# Nanobody mutations against a Leptotrichia MarR regulator

The target is a MarR family transcriptional regulator from Leptotrichia.

Target sequence: MDTSWEKNSDIHLQIILQKAVKSINNKIGKDFRDKGITVSQFSVLDVLYTKGEMRVCELIEKALSTSGNITVVIKNMEQKGWLYKKTCPTDKRAFLVGLTDERKKLFETLLPEHRNEIKNTYSILSSEEKQELIRILRKFKNI

Starting nanobody, numbered sequentially along the chain: DVQLVESGGGLVQPGGSLRLSCAASESPIMFYAMAWYRQGPGEQRELVAVINFMLDPTYADSVKGRFTISRDNAKNMVYLLMSNLRPEDTAVYYCNRPGGGPWGQGTQVTVSS

In silico complex, binder last:
């Protein structure tokens, strides 16, 4: 139970945001645990599936995780054979990564179920609430 | 709920091989990590191998290099190929999801000369 509305609305907002994200991640995280993959692994798979082969530095930036954690995740996924890695043809100092064909096909089978899980998770919000929440959260894009 | 039936156990000499099967019914298993466990006489059930949704296997140290877990999602099956078997591999073997539901009857593997 929150204190009576707030003694400091900024602190209250921070707490509620953290709790909301934790609850959402716990719900989605159970689905990933059942599959035997982590949220960070899923993020890497999703970015590479959606956007294709890219530079490692771009993948780190696009994945929804801390940079230190995601670098280790990418390396481990390469070692497990989920990702291929090759020298960039136009810049030999850079590496490109992508999904192997086998893992891309497996990941595709997940997408309809994941889409439904996301839909169910956010179904407690009306369309208007979703639009307003997106508008509000976008204010933080460049801070 | 998924129903799991283990089979393929038996009596085998040291150094021999067996292939265990886990038939799943009532629900597809393709979206789940699946695992083999074993329980020796008077011992706790222990994890032997896991294969995740991405077909990535993980093994207990005691069986690395000798056992191979695999799955056939189209047939709703999980397998454990056991090679170079040792007397300490003697146990009842069970298939389940990690952290999953009720255990099946298992299949007995006995390694003895």
């Amino acid at each position: 139970m929150d204190t009576s509305w707030e003694k400091n609305s900024d602190i209250h907002l921070q707490i509620i945001l953290q709790k909301a994200v934790k609850s959402i991640n716990n719900k989605i995280g159970k689905d990933f645990r059942d599959k035997g993959i982590t949220v960070s692994q899923f993020s890497v798979l999703d970015v590479l599936y959606t956007k294709g082969e890219m530079r490692v530095c771009e993948l780190i930036e696009k994945a929804l995780s801390t940079s230190g954690n995601i670098t280790v995740v990418i390396k481990n996924m390469e070692q497990k054979g989920w990702l291929y890695k090759k020298t960039c043809p136009t810049d030999k100092r850079a590496f490109l990564v992508g999904l192997t064909d086998e893992r891309k096909k497996l990941f595709e089978t997940l997408l309809p179920e994941h889409r439904n899980e996301i839909k169910n998770t956010y179904s407690i919000l009306s369309s208007e609430e979703k639009q307003e929440l997106i508008r509000i959260l976008r204010k933080f894009k460049n801070i | 709920d998924v129903q799991l039936v283990e089979s393929g156990g038996g009596l085998v000499q040291p150094g021999g091989s067996l292939r265990l099967s886990c038939a799943a019914s009532e629900s597809p298993i393709m979206f789940y990590a699946m695992a083999w466990y074993r329980q020796g006489p008077g011992e706790q059930r222990e994890l032997v191998a896991v294969i995740n949704f991405m077909l990535d296997p993980t093994y207990a140290d005691s069986v690395k290099g000798r056992f191979t877990i695999s799955r056939d999602n189209a047939k709703n099956m999980v397998y454990l190929l056991m090679s170079n078997l040792r007397p300490e591999d003697t146990a009842v073997y069970y298939c389940n999801r990690p952290g999953g539901g009720p255990w099946g009857q298992g299949t007995q593997v006995t390694v003895s000369s």

All structures and binding outcomes here are computed predictions, and none comes from an experiment.

## Step 1

Q: What comes of isoleucine in place of the nanobody's Ala33 (CDR1) and leucine in place of Asp56 (CDR2)? Ala33 makes a backbone hydrogen bond with target Asp34, while Asp56 salt-bridges target Lys80 and touches Trp82.

A: The pair is disfavored by the calculation and gives no reliable pose. Leucine cannot form the salt bridge, but either mutation could be responsible. The starting design remains the template.

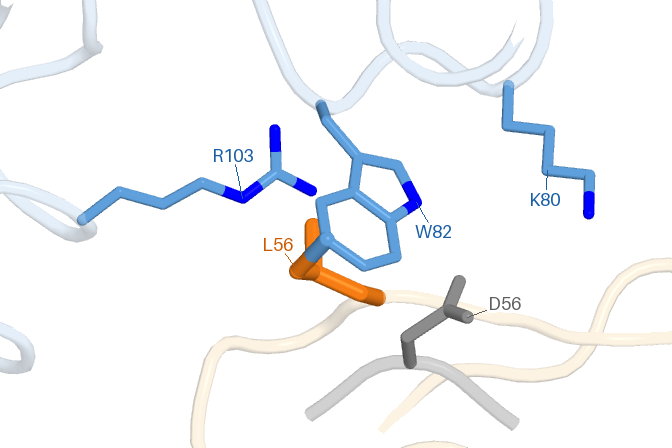
Leucine in place of Asp56 near target Lys80, Trp82 and Arg103, with the old side chain gray, the new one orange and target residues blue. Here and below, any dashes link polar atoms that lie close in one sampled model; the description keeps to bonds found in a majority of the models.

## Step 2

Q: Leu55 in CDR2 rests against target Leu106. How does serine in place of Leu55 fare?

A: The calculation disfavors it and cannot settle on a complex. A small polar side chain probably gives up useful nonpolar contact.

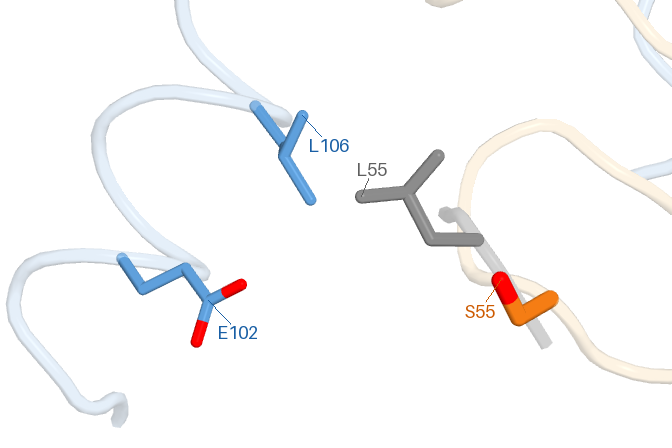
Serine in place of Leu55, with target Glu102 and Leu106.

## Step 3

Q: What about tryptophan in place of Met54? This CDR2 methionine contacts target Leu45, Trp82 and Arg103, and its backbone hydrogen-bonds to Arg103.

A: On this template, tryptophan is disfavored. Without a dependable pose, the cause is unclear.

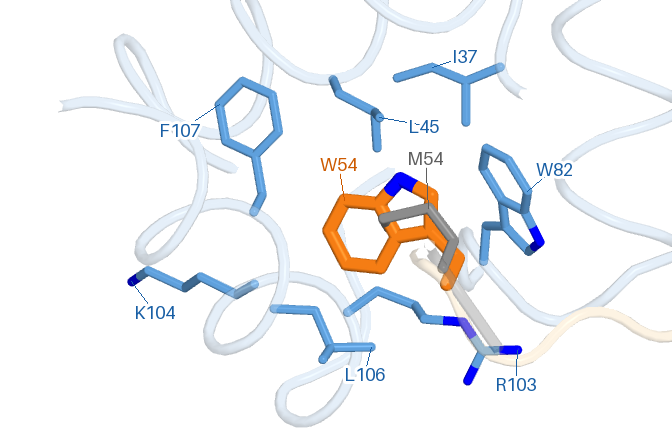
Tryptophan in place of Met54, laid onto the earlier design's pose near target Leu45, Trp82 and Arg103.

## Step 4

Q: Phe53 in CDR2 lies against target Lys35, Leu106 and Leu110, sharing a backbone hydrogen bond with Lys35. What does tyrosine in place of Phe53 do?

A: It is disfavored here. The model finds no convincing placement, so the added hydroxyl's role is unknown.

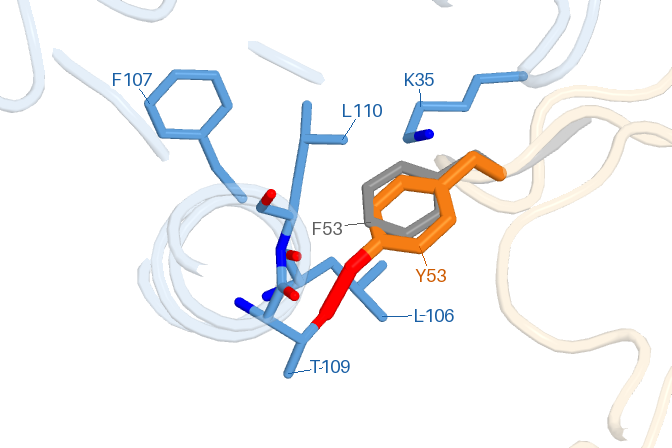
Tyrosine in place of Phe53, with target Lys35, Leu106 and Leu110.

## Step 5

Q: How does proline in place of Ala33 affect the design, given alanine's backbone bond to target Asp34?

A: The calculation disfavors proline, and the pose is uncertain. Proline has no backbone NH to donate, which may disrupt that pairing.

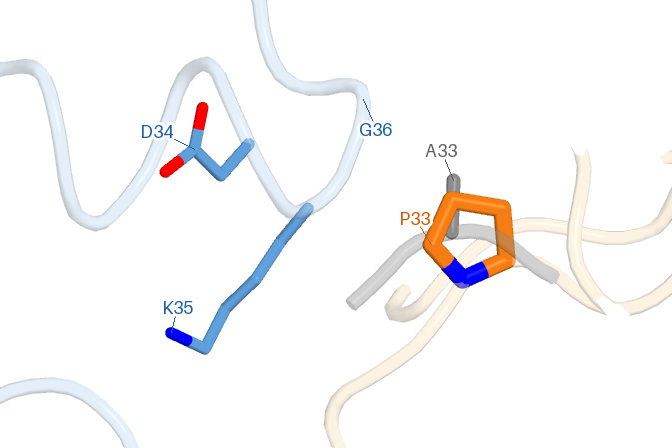
Proline in place of Ala33, with target Asp34, Lys35 and Gly36.

## Step 6

Q: What follows from glutamate in place of both Met54 and Asp56? The first sits against target Leu45, Trp82 and Arg103, and the second pairs with target Lys80.

A: Together they are disfavored, with no trustworthy pose. A charge at 54 may suit its largely nonpolar surroundings poorly, though the two effects cannot be separated.

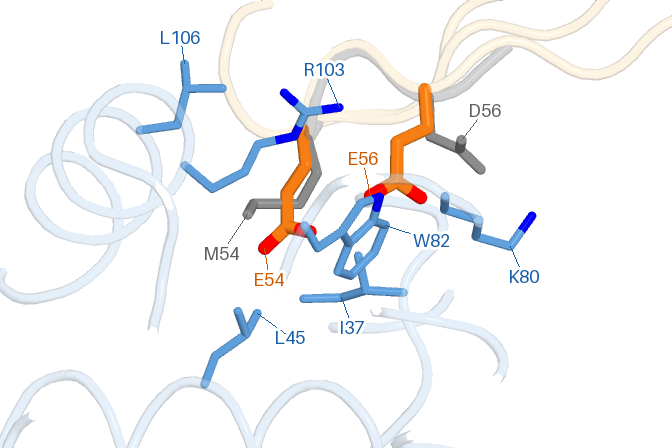
Glutamate in place of Met54 and Asp56, laid onto the earlier design's pose near target Leu45, Lys80, Trp82 and Arg103.

## Step 7

Q: And phenylalanine in place of Met54, which touches target Leu45, Trp82 and Arg103?

A: This mutation is disfavored and leaves no credible complex to explain why. Nonpolar character alone is apparently not enough.

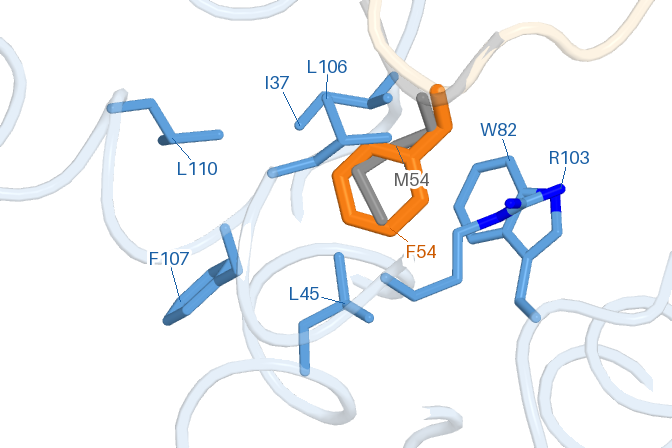
Phenylalanine in place of Met54, with target Leu45, Trp82 and Arg103.

## Step 8

Q: Phe31 in CDR1 leans on target Lys35 and Glu113. What happens with isoleucine in place of Phe31?

A: The calculation rates it about level, so the template stays. Ile31 touches target Thr109 and Glu113, and the nanobody's Phe53 gains target Ile37. An aromatic ring seems dispensable at 31.

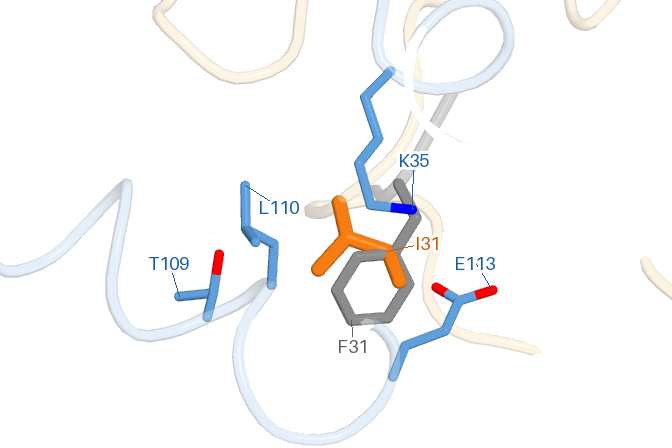
Isoleucine in place of Phe31, with target Lys35, Thr109 and Glu113.

## Step 9

Q: Ala33 meets target Asp34 only through its backbone. How does glutamine in place of Ala33 fare?

A: It is strongly favored by the calculation and enters the template. Gln33 keeps the Asp34 bond, adds a hydrogen bond to the backbone of target Arg33, and lies against target Lys35 and Gly36. Its long, amide-tipped side chain likely anchors CDR1 where a helix gives way to a loop.

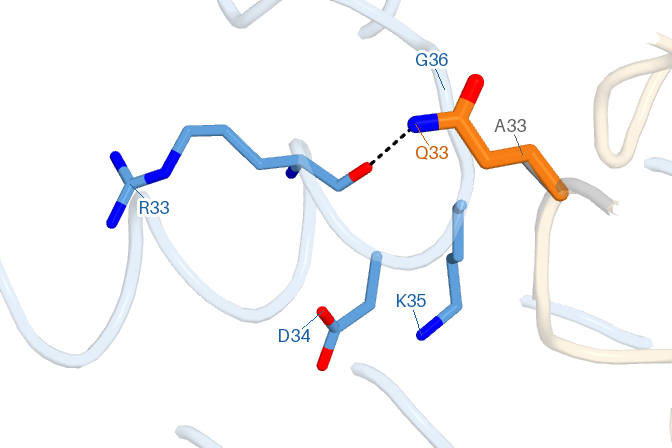
Glutamine in place of Ala33, with target Arg33, Asp34, Lys35 and Gly36.

## Step 10

Q: What results from histidine in place of Tyr32 plus tyrosine in place of Met54? Tyr32 in CDR1 covers target Asp34, and Met54 contacts target Leu45, Trp82 and Arg103.

A: The calculation strongly disfavors the combination. No reliable pose emerges, and neither mutation can be singled out.

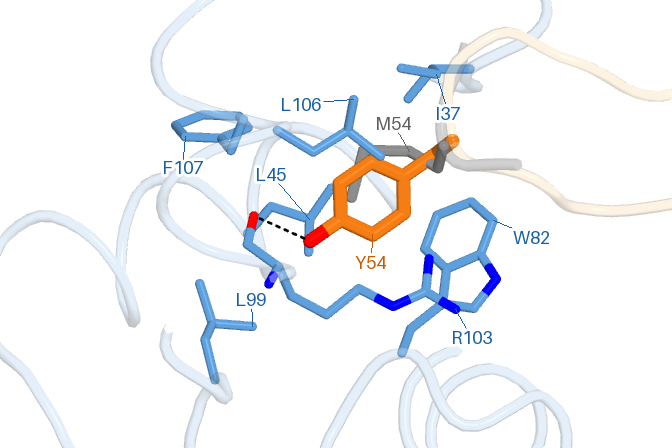
Tyrosine in place of Met54, with target Leu45, Trp82 and Arg103.

## Step 11

Q: What about lysine in place of Pro28 alongside tryptophan in place of Met54? Pro28 in CDR1 has no consistent target contact, while Met54 touches target Leu45, Trp82 and Arg103.

A: The pair is favored, and both mutations join the template. Lys28 makes no lasting contact either. Trp54 contacts target Ile37, Gln41, Leu45, Trp82 and Phe107, hydrogen-bonds to Gln41 and keeps the backbone bond to Arg103. The nanobody's Phe53 gains target Ile37, while Leu55 slips from target Leu106.

The indole plausibly fills a nonpolar pocket while offering its NH to Gln41. Yet tryptophan alone was disfavored in step 3, so any benefit may depend on Gln33, Lys28 or both.

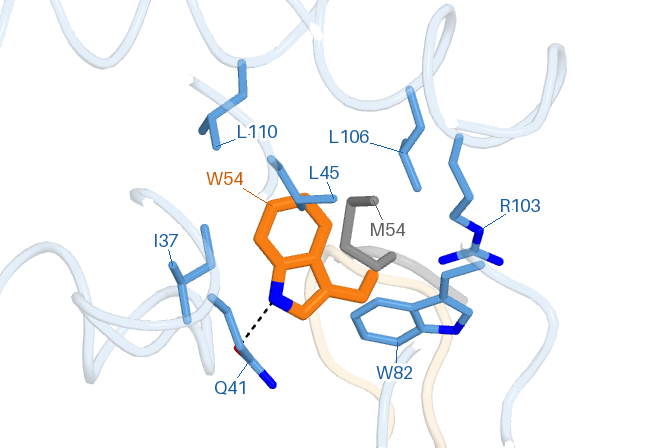
Tryptophan in place of Met54, with target Ile37, Gln41, Leu45, Trp82 and Arg103.

## Step 12

Q: Tyr32 rests on target Asp34. What does methionine in place of Tyr32 do?

A: Methionine is disfavored by the calculation. It only grazes target Asp34 and Lys35. The nanobody's Phe31 loses target Lys35 and Leu110, and Phe53 loses Ile37, despite added contacts from Trp54 and Leu55. Tyrosine may help hold CDR1 in position.

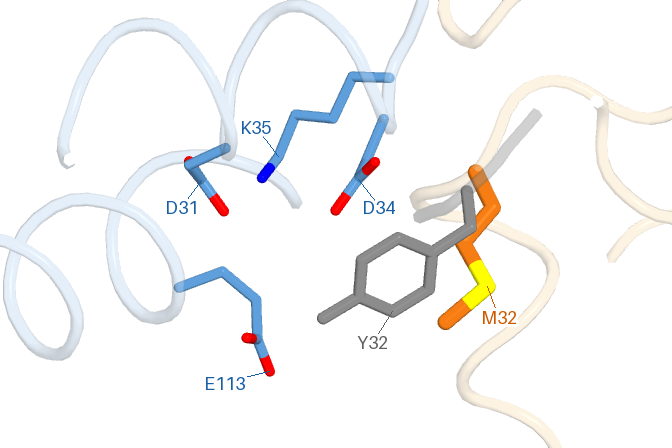
Methionine in place of Tyr32, with target Asp34 and Lys35.

## Step 13

Q: How does tyrosine in place of Phe53 fare on this template? Phe53 now touches target Lys35, Ile37, Leu106 and Leu110.

A: It is neither favored nor disfavored, and Phe53 stays. Tyr53 keeps the Lys35 backbone bond and hydrogen-bonds to the backbones of target Leu106 and Leu110, but no longer rests on Lys35 or Ile37. The nanobody's Leu55 regains target Leu106, while Trp54 loses packing against Gln41. Gains and losses appear to cancel, and the contrast with step 4 suggests that context matters.

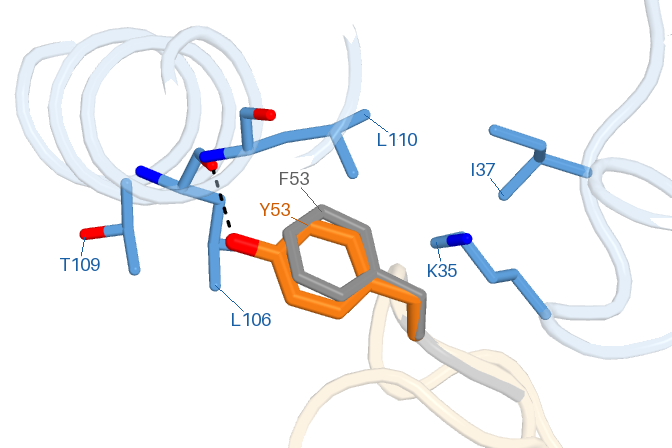
Tyrosine in place of Phe53, with target Lys35, Ile37, Leu106 and Leu110.

## Step 14

Q: What comes of phenylalanine in place of Tyr32 and aspartate in place of Leu55? Tyr32 contacts target Asp34, and Leu55 only brushes target Leu106.

A: The pair is heavily disfavored and yields no dependable pose. The missing hydroxyl, the new charge beside a leucine, or both could be the cause.

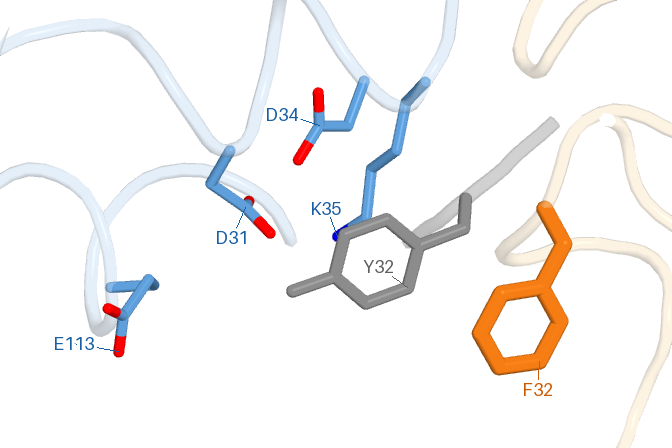
Phenylalanine in place of Tyr32, with target Asp34 and Lys35.

## Step 15

Q: What happens with methionine in place of Phe31 and phenylalanine in place of Trp54? Phe31 touches target Lys35, Leu110 and Glu113, and Trp54 occupies the pocket, bonded to target Gln41.

A: The calculation disfavors them. Met31 loses target Lys35, and the nanobody's Phe53 loses target Ile37. Phe54 still packs widely but cannot hydrogen-bond to Gln41. That loss may matter, though neither mutation is isolated.

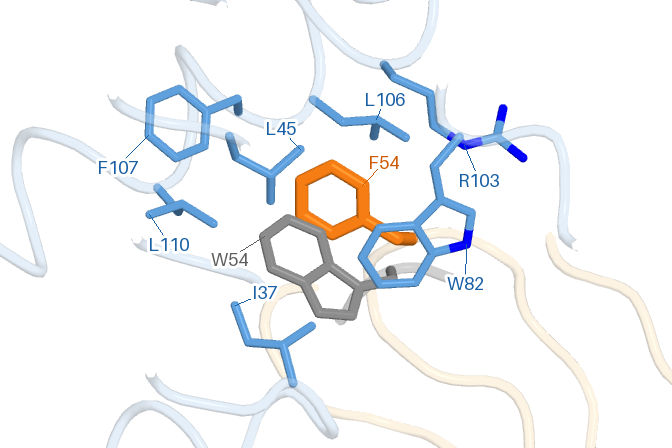
Phenylalanine in place of Trp54, with target Ile37, Leu45, Trp82 and Phe107.

## The resulting design

The best design comes from step 11 and carries Lys28, Gln33 and Trp54. The calculation strongly favors it over the start, with moderate confidence in the interface.

Final sequence: DVQLVESGGGLVQPGGSLRLSCAASESKIMFYQMAWYRQGPGEQRELVAVINFWLDPTYADSVKGRFTISRDNAKNMVYLLMSNLRPEDTAVYYCNRPGGGPWGQGTQVTVSS

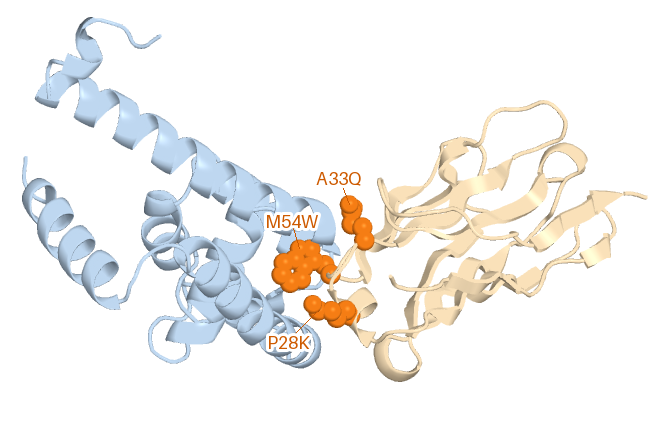
The whole final complex, with the target pale blue, the nanobody pale orange and side chains that differ from the start as orange spheres.

## What the target wants

The predictions favor a binder that hydrogen-bonds along the backbone of target Arg33 to Gly36, using nanobody Gln33, Asn52 and Phe53. Glutamine at 33 is the clearest single gain. With Gln33 and Lys28 present, they favor tryptophan at 54, whose ring fits among target Ile37, Leu45, Trp82 and Phe107 and bonds to Gln41.

Around this core, the predictions support keeping Tyr32 over target Asp34, an aromatic at 53 against target Leu106 and Leu110, leucine at 55, and Asp56 opposite target Lys80. Position 31 tolerates phenylalanine or isoleucine.

They discourage proline at 33, methionine at 32 and serine at 55. Phenylalanine at 54 is disfavored in both settings tried. Acidic residues at 54 or 55 also look unpromising, although they appear only in paired mutations.